# A helical minibinder against a Streptomycetaceae monooxygenase

The starting design is an 89-residue minibinder that lays two helices against its target, an antibiotic biosynthesis monooxygenase from Streptomycetaceae. All structures and binding effects here are computed predictions, not laboratory measurements.

Target sequence: MIAFVNRFQVTGSCQEFEEAFDRTSAFFAAQPGFLRHRLLHHINDPELYVNVADWEDEDSFRRALAQPEFAEHRTALRALSSSDPNLYTPMLERVAR

Starting design: PTPREERQRREILRRVKRHKNILRQLYRDVRAGRLNFSPAQQAAVHAGMEALDRVQFQALFEPEAVDFDAMGREVAALEAQVDALDRAA

Folding the sequences together gives this model.
Amino acid sequence: MIAFVNRFQVTGSCQEFEEAFDRTSAFFAAQPGFLRHRLLHHINDPELYVNVADWEDEDSFRRALAQPEFAEHRTALRALSSSDPNLYTPMLERVAR
Amino acid sequence: PTPREERQRREILRRVKRHKNILRQLYRDVRAGRLNFSPAQQAAVHAGMEALDRVQFQALFEPEAVDFDAMGREVAALEAQVDALDRAA
């Protein structure tokens, strides 16, 4: 399992960003190897968001990025925000008892 | 990528992150009214963020298609532009 974490500074309309992100996440949810995601809104800075997504492996994530349809979603999000994407290997996870 | 290319990729990503942080702070300061940038300077902040976002994405997710010597020259030019904006702030 691999985690994709992307931090966003919205430079356009936040409503338009959330709508574009919803369409992007629907695309990713249909791709082989997608597991889950959460788009998080910063509690104090209204223009800051973080998406945390889990994928089965890096290859499935990279194949989803290579789809021609993703290029359109990437363009739409880039028009509305600046982002800081990174990949992580989960090292520690704990569930409340 | 070769060991040399992997070192270039990591260095580029570090430089990009540093300069994007500068641009993000400038963007926030302009929006908050703490910094009075001209329309041209504001456009340069946005253009710099977009260019560094593209470079970061390519280096992270499309490294096989990257000429890292050429990308390094592009990053150096972007850094000079960002540093000039930061000095003007």

The binder's first helix runs across the target's strands near Q9 and S83 and reaches the loop residues T11 and E47. Its second helix follows the target strand from S82 to L87 and meets the helical surface carrying L65, F70, R74 and R78. Each round makes one swap in the parent sequence, meaning the best design so far, and is judged against it.

Round 1. Swapping E to L at position 50 puts the design far behind in the prediction. The glutamate, on the second helix, rests against target R78, whereas the leucine variant has no reliable placement on the target. An acidic side chain is plausibly a better neighbour for that arginine than a hydrocarbon is.

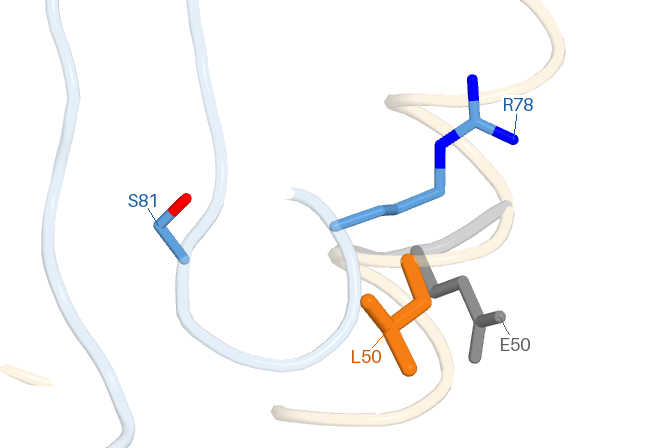
E to L at position 50 beside target R78 and S81, with the old side chain gray, the new one orange and target residues blue. These views use one predicted model apiece and draw its polar contacts as dashes; the text goes by what most predictions agree on, which may be fewer bonds.

Round 2. With D to Q at position 53, the modelled interface deteriorates sharply. The aspartate sits against target S82 and hydrogen-bonds to both that serine and the backbone of S83. The variant cannot be positioned with confidence, so I can only infer that a longer, neutral amide fits this close arrangement poorly.

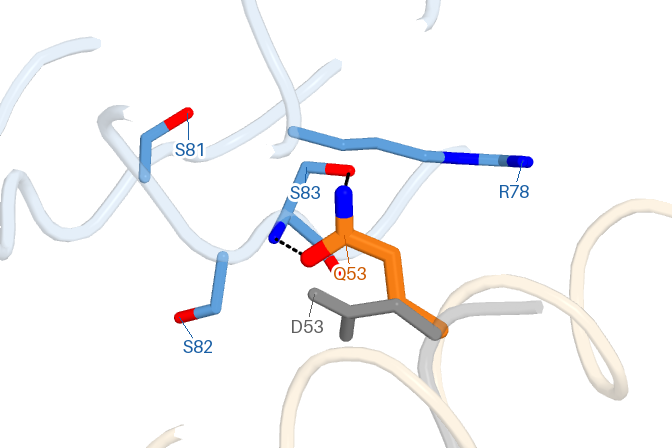
D to Q at position 53, with target R78, S81, S82 and S83.

Round 3. M to A at position 49 comes out far behind in the prediction. Methionine lies against target S82, and with alanine no convincing binding mode emerges. A lone methyl group probably leaves too much of that surface uncovered.

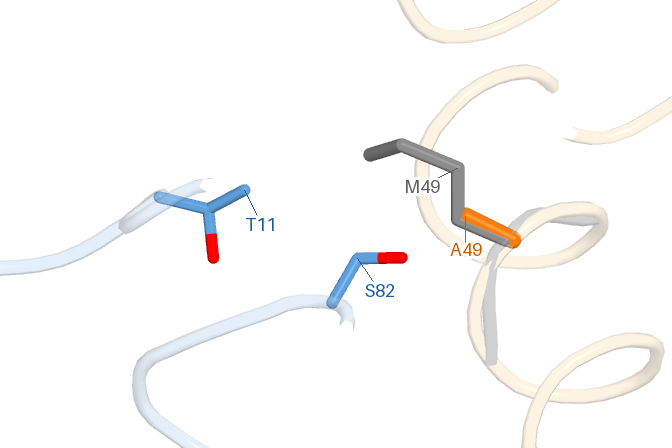
M to A at position 49, overlaid on the parent's pose near target T11 and S82.

Round 4. R to K at position 24 leaves the prediction about level, and the parent sequence stays. This first-helix arginine hydrogen-bonds to the backbone of target S83 but sits near the like charge of target R7. Lysine only grazes target S82 and D84, which suggests the arginine's bond brings little net benefit.

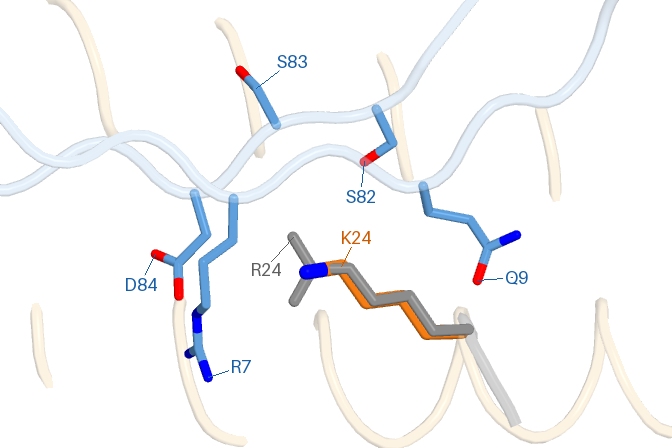
R to K at position 24 among target R7, Q9 and S82 to D84.

Round 5. The modelled interface deteriorates badly on swapping Y to N at position 27. The tyrosine lies across target Q9 and T11, while the asparagine variant's placement is uncertain. A small amide presumably cannot replace the broad face of the ring.

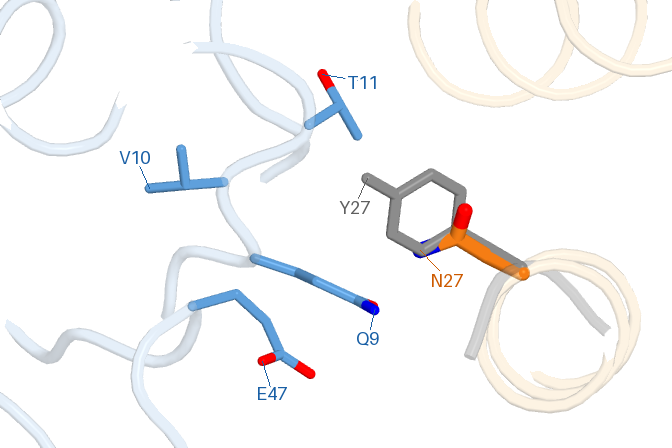
Y to N at position 27, facing target Q9, V10, T11 and E47.

Round 6. K to Y at position 20 falls far behind in the prediction. Lysine donates a hydrogen bond to the backbone of target S83, and with tyrosine there is no trustworthy model of the complex. A rigid ring may be unable to approach the strand as a slender, flexible chain does.

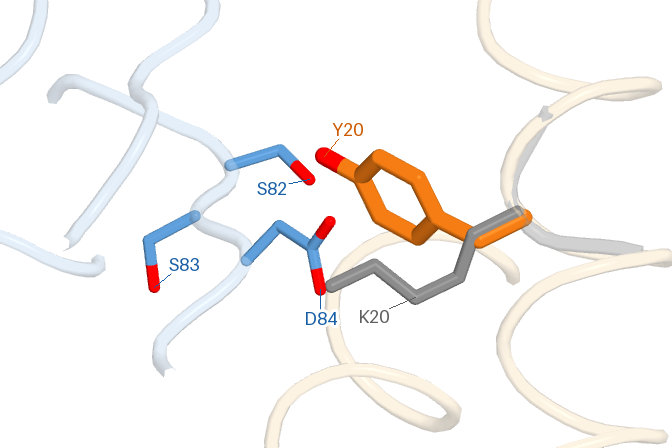
K to Y at position 20, superimposed on the parent's pose by target S82, S83 and D84.

Round 7. E to R at position 50 comes out behind in the prediction. The glutamate's contact with target R78 gives way to an unsettled complex. Repulsion between arginines is plausible, but neutral leucine fares worse still, so losing a polar, acidic group may matter more than adding a positive one.

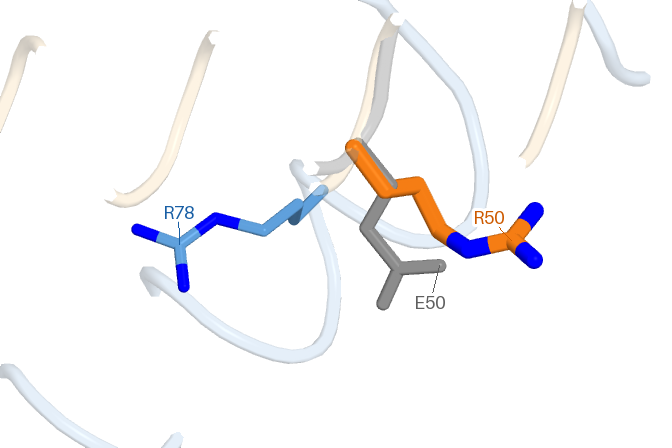
E to R at position 50, laid onto the parent's pose next to target R78.

Round 8. On changing R to Q at position 31, the modelled interface deteriorates. The arginine forms a salt bridge with target E47, and the glutamine variant does not dock convincingly. Glutamine can hydrogen-bond but carries no charge, so the missing ion pair is the likely cost.

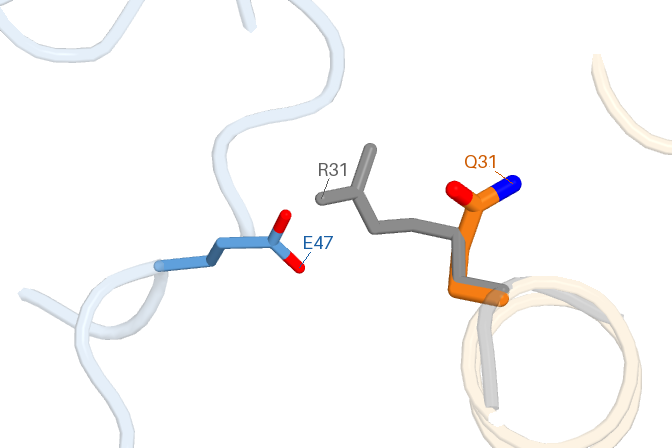
R to Q at position 31, overlaid on the parent's pose beside target E47.

Round 9. R to E at position 54 comes out far ahead in the prediction and enters the parent sequence. The arginine has no lasting target contact, while glutamate makes salt bridges with both target R74 and R78. The reversal seems to turn a charge mismatch into an attraction. Binder R24, Q56 and L60 also gain hydrogen bonds involving backbone atoms, with target S82, P85 and R62 respectively. Binder R28 loses its bond to target Q9, and binder F57 leaves target L65.

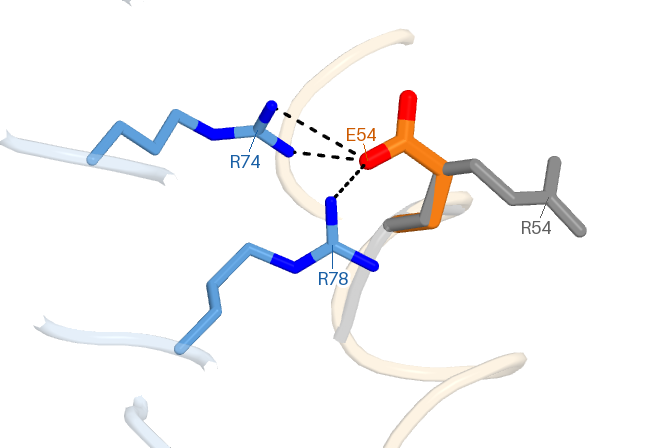
R to E at position 54, with target R74 and R78.

Round 10. The swap of D to L at position 53 makes the modelled interface deteriorate severely. Leucine leans on target R78 and P85 but cannot make the aspartate's hydrogen bonds to S82 and S83. Binder E54 and F57 both lose target R74, and gains such as a salt bridge from binder K20 to target D84 do not compensate. Together with the glutamine result, this argues for a short hydrogen-bond acceptor.

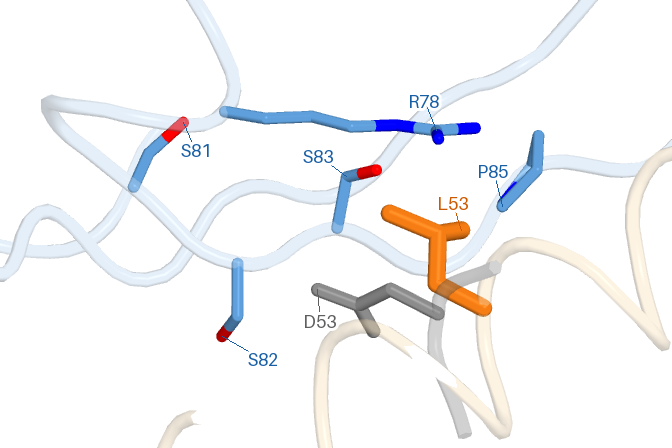
D to L at position 53 amid target R78, S82, S83 and P85.

Round 11. E to L at position 64 lands behind in the prediction. This loop glutamate pairs with target R62 in the starting design, but it has no persistent contact in the current parent, and leucine makes none either. Binder R24 loses its bond to the target's S82 backbone, yet the local contacts do not explain the result.

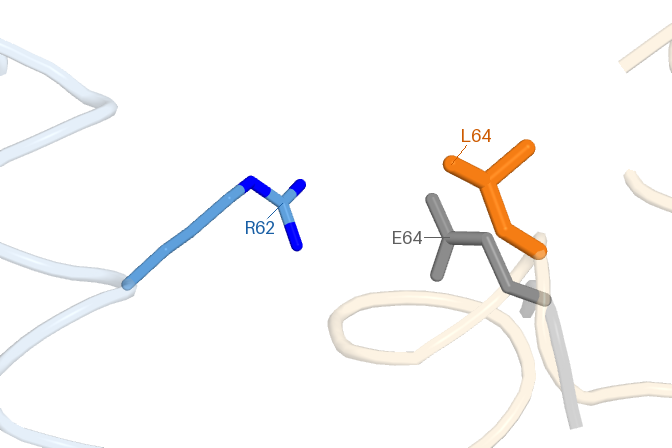
E to L at position 64, shown with target R62.

Round 12. With M to L at position 49, the modelled interface deteriorates. Both side chains touch target S82, although binder Q56 loses its hydrogen bond to the backbone of target P85. Since alanine also falls behind, methionine's length and flexibility may be what suits this spot.

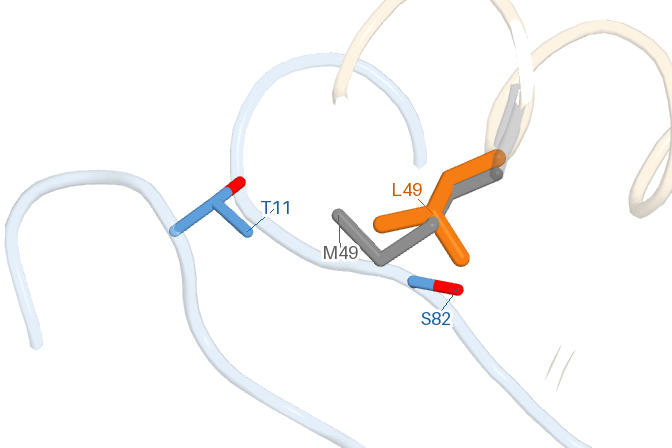
M to L at position 49 near target T11 and S82.

Round 13. Changing L to T at position 60 leaves the design behind in the prediction. Leucine contacts target P85 and has a backbone hydrogen bond with target R62, whereas threonine merely brushes R62. Binder Q56 also stops packing against P85, and binder R24 loses its bond to target S82. The short, branched side chain probably lacks the reach needed here.

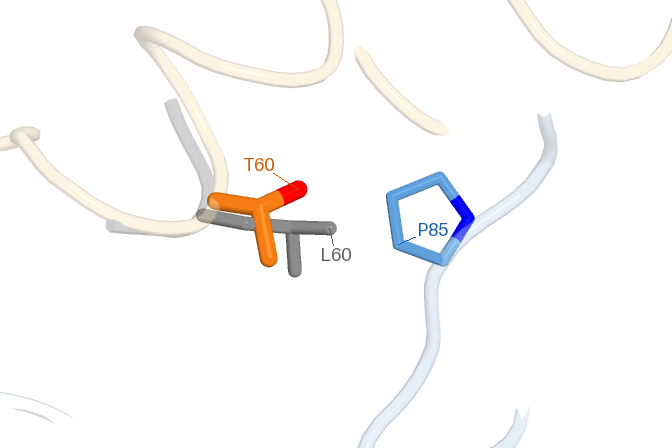
L to T at position 60 beside target P85.

Round 14. Y to L at position 27 comes out far behind in the prediction. Leucine keeps the contact with target T11 but gives up Q9, and binder R24 and M49 both lose contacts with target S82. Hydrophobic character alone appears to be a poor substitute for a ring that spans two target residues.

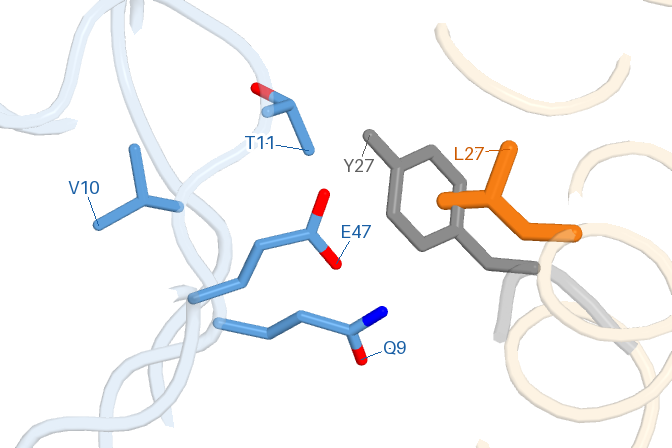
Y to L at position 27, with target Q9 to T11 and E47.

Round 15. The modelled interface deteriorates with R to H at position 28. The arginine only skims target Q9, D45 and L48, while histidine makes a hydrogen bond to Q9. Binder R24 loses its bond to the target's S82 backbone, but this exchange does not clearly account for the outcome. A new local bond is no guarantee of a better design.

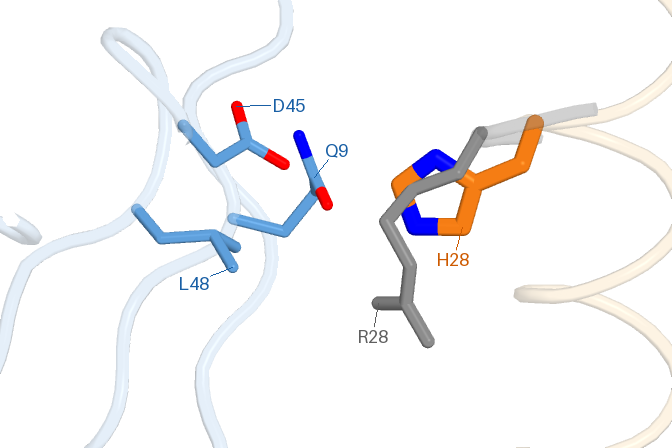
R to H at position 28 among target Q9, D45 and L48.

Round 16. With R to L at position 24, the modelled interface improves, and the swap is carried forward. The arginine's hydrogen bond to the target's S82 backbone is traded for packing against target Q9. Binder R28 regains target Q9 and binder F57 regains target L65, while binder Q56 lets go of target P85. Given that lysine changes little, the benefit may come from better packing together with removing a positive charge near target R7.

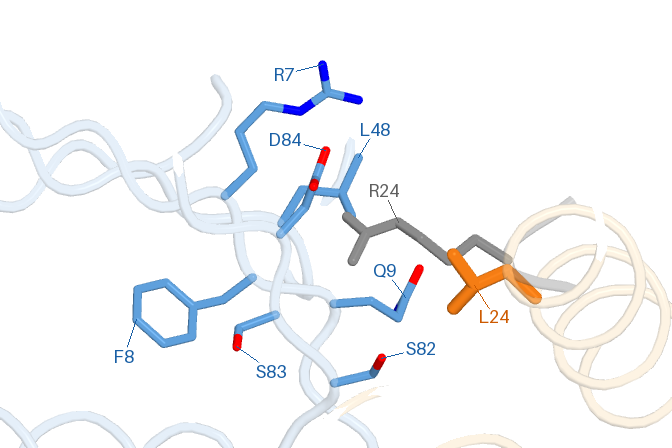
R to L at position 24, surrounded by target R7, Q9, L48 and S82 to D84.

Round 17. Y to A at position 27 drops the design far behind in the prediction. Alanine holds neither target Q9 nor T11, and binder H46 loses T11 as well. Binder E50 and D53 settle against target R78 without making up the difference. As with asparagine and leucine, the lost aromatic surface is the likely cause.

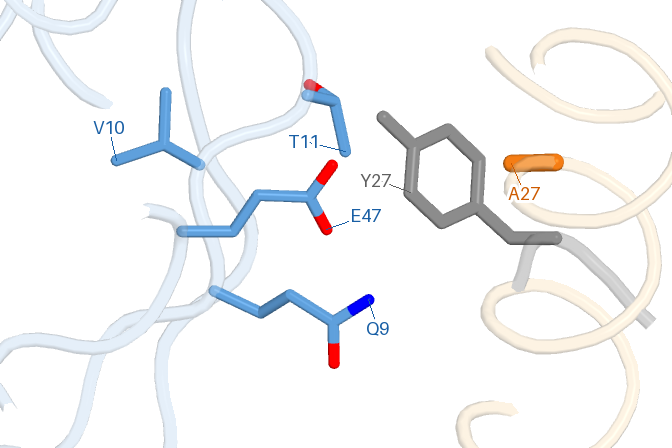
Y to A at position 27, opposite target Q9, V10, T11 and E47.

Round 18. After the swap of F to L at position 57, the modelled interface deteriorates greatly. Phenylalanine nestles among target L65, F70 and R74, while leucine touches only R74 and R78. Binder E54 loses its salt bridge to target R74, which pairs with binder E62 instead, and binder K17 and Q56 pick up target N86 and P85. These contacts apparently cannot replace a ring on the hydrophobic patch.

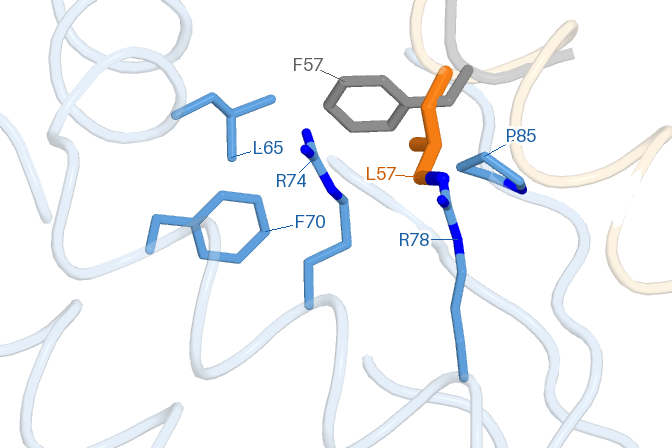
F to L at position 57, with target L65, F70, R74 and R78.

Round 19. L to K at position 60 comes out ahead in the prediction and is kept. Leucine's packing against target P85 and backbone bond with R62 give way to a salt bridge with target D84 and hydrogen bonds to N86 and the P85 backbone. Binder Y27 adds a hydrogen bond to target E47, and binder E50 rests on target R78. Lysine seems to supply the reach that threonine lacks, with a charged tip suited to this polar strand.

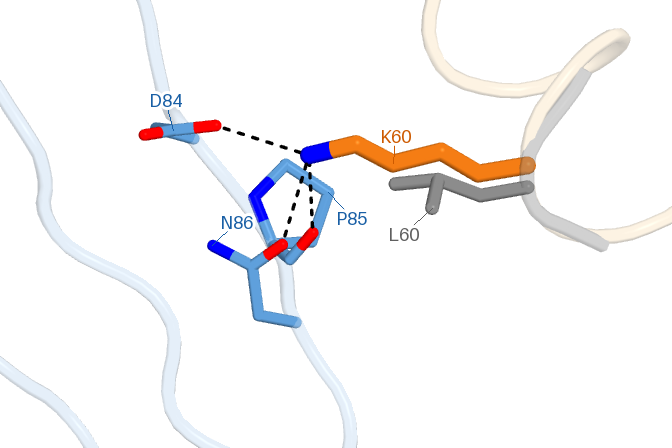
L to K at position 60 alongside target D84, P85 and N86.

The best design combines R to E at position 54, R to L at position 24 and L to K at position 60. It comes out far ahead of the start in the prediction, and its interface is modelled with confidence.

Final design: PTPREERQRREILRRVKRHKNILLQLYRDVRAGRLNFSPAQQAAVHAGMEALDEVQFQAKFEPEAVDFDAMGREVAALEAQVDALDRAA

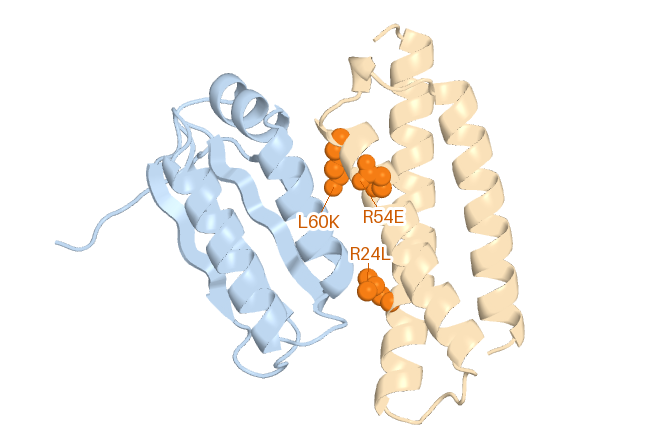
The whole final complex, with the target pale blue, the binder pale orange and the side chains that differ from the start as orange spheres.

The predictions favor a binder whose charges match the target patch by patch. On the second helix, that means glutamates at positions 50 and 54 facing the target's R74 and R78 patch, and lysine at 60 reaching target D84 to N86. Target S82 is best served by a short aspartate at 53 and a flexible methionine at 49. Phenylalanine at 57 covers target L65 and F70. Next to it, binder F61 contacts the target's own F61, L65, P85 and L87, though no swap tests its contribution.

On the first helix, the predictions favor lysine at 20 for the target's S83 backbone, leucine at 24 and arginine at 28 for target Q9, tyrosine at 27 across target Q9 and T11, and arginine at 31 for target E47. They disfavor positive charge aimed at the target's arginines, smaller side chains in place of the rings at 27 and 57, shortened ones at 49 and 60, and leucine in place of the acidic residues at 50, 53 and 64.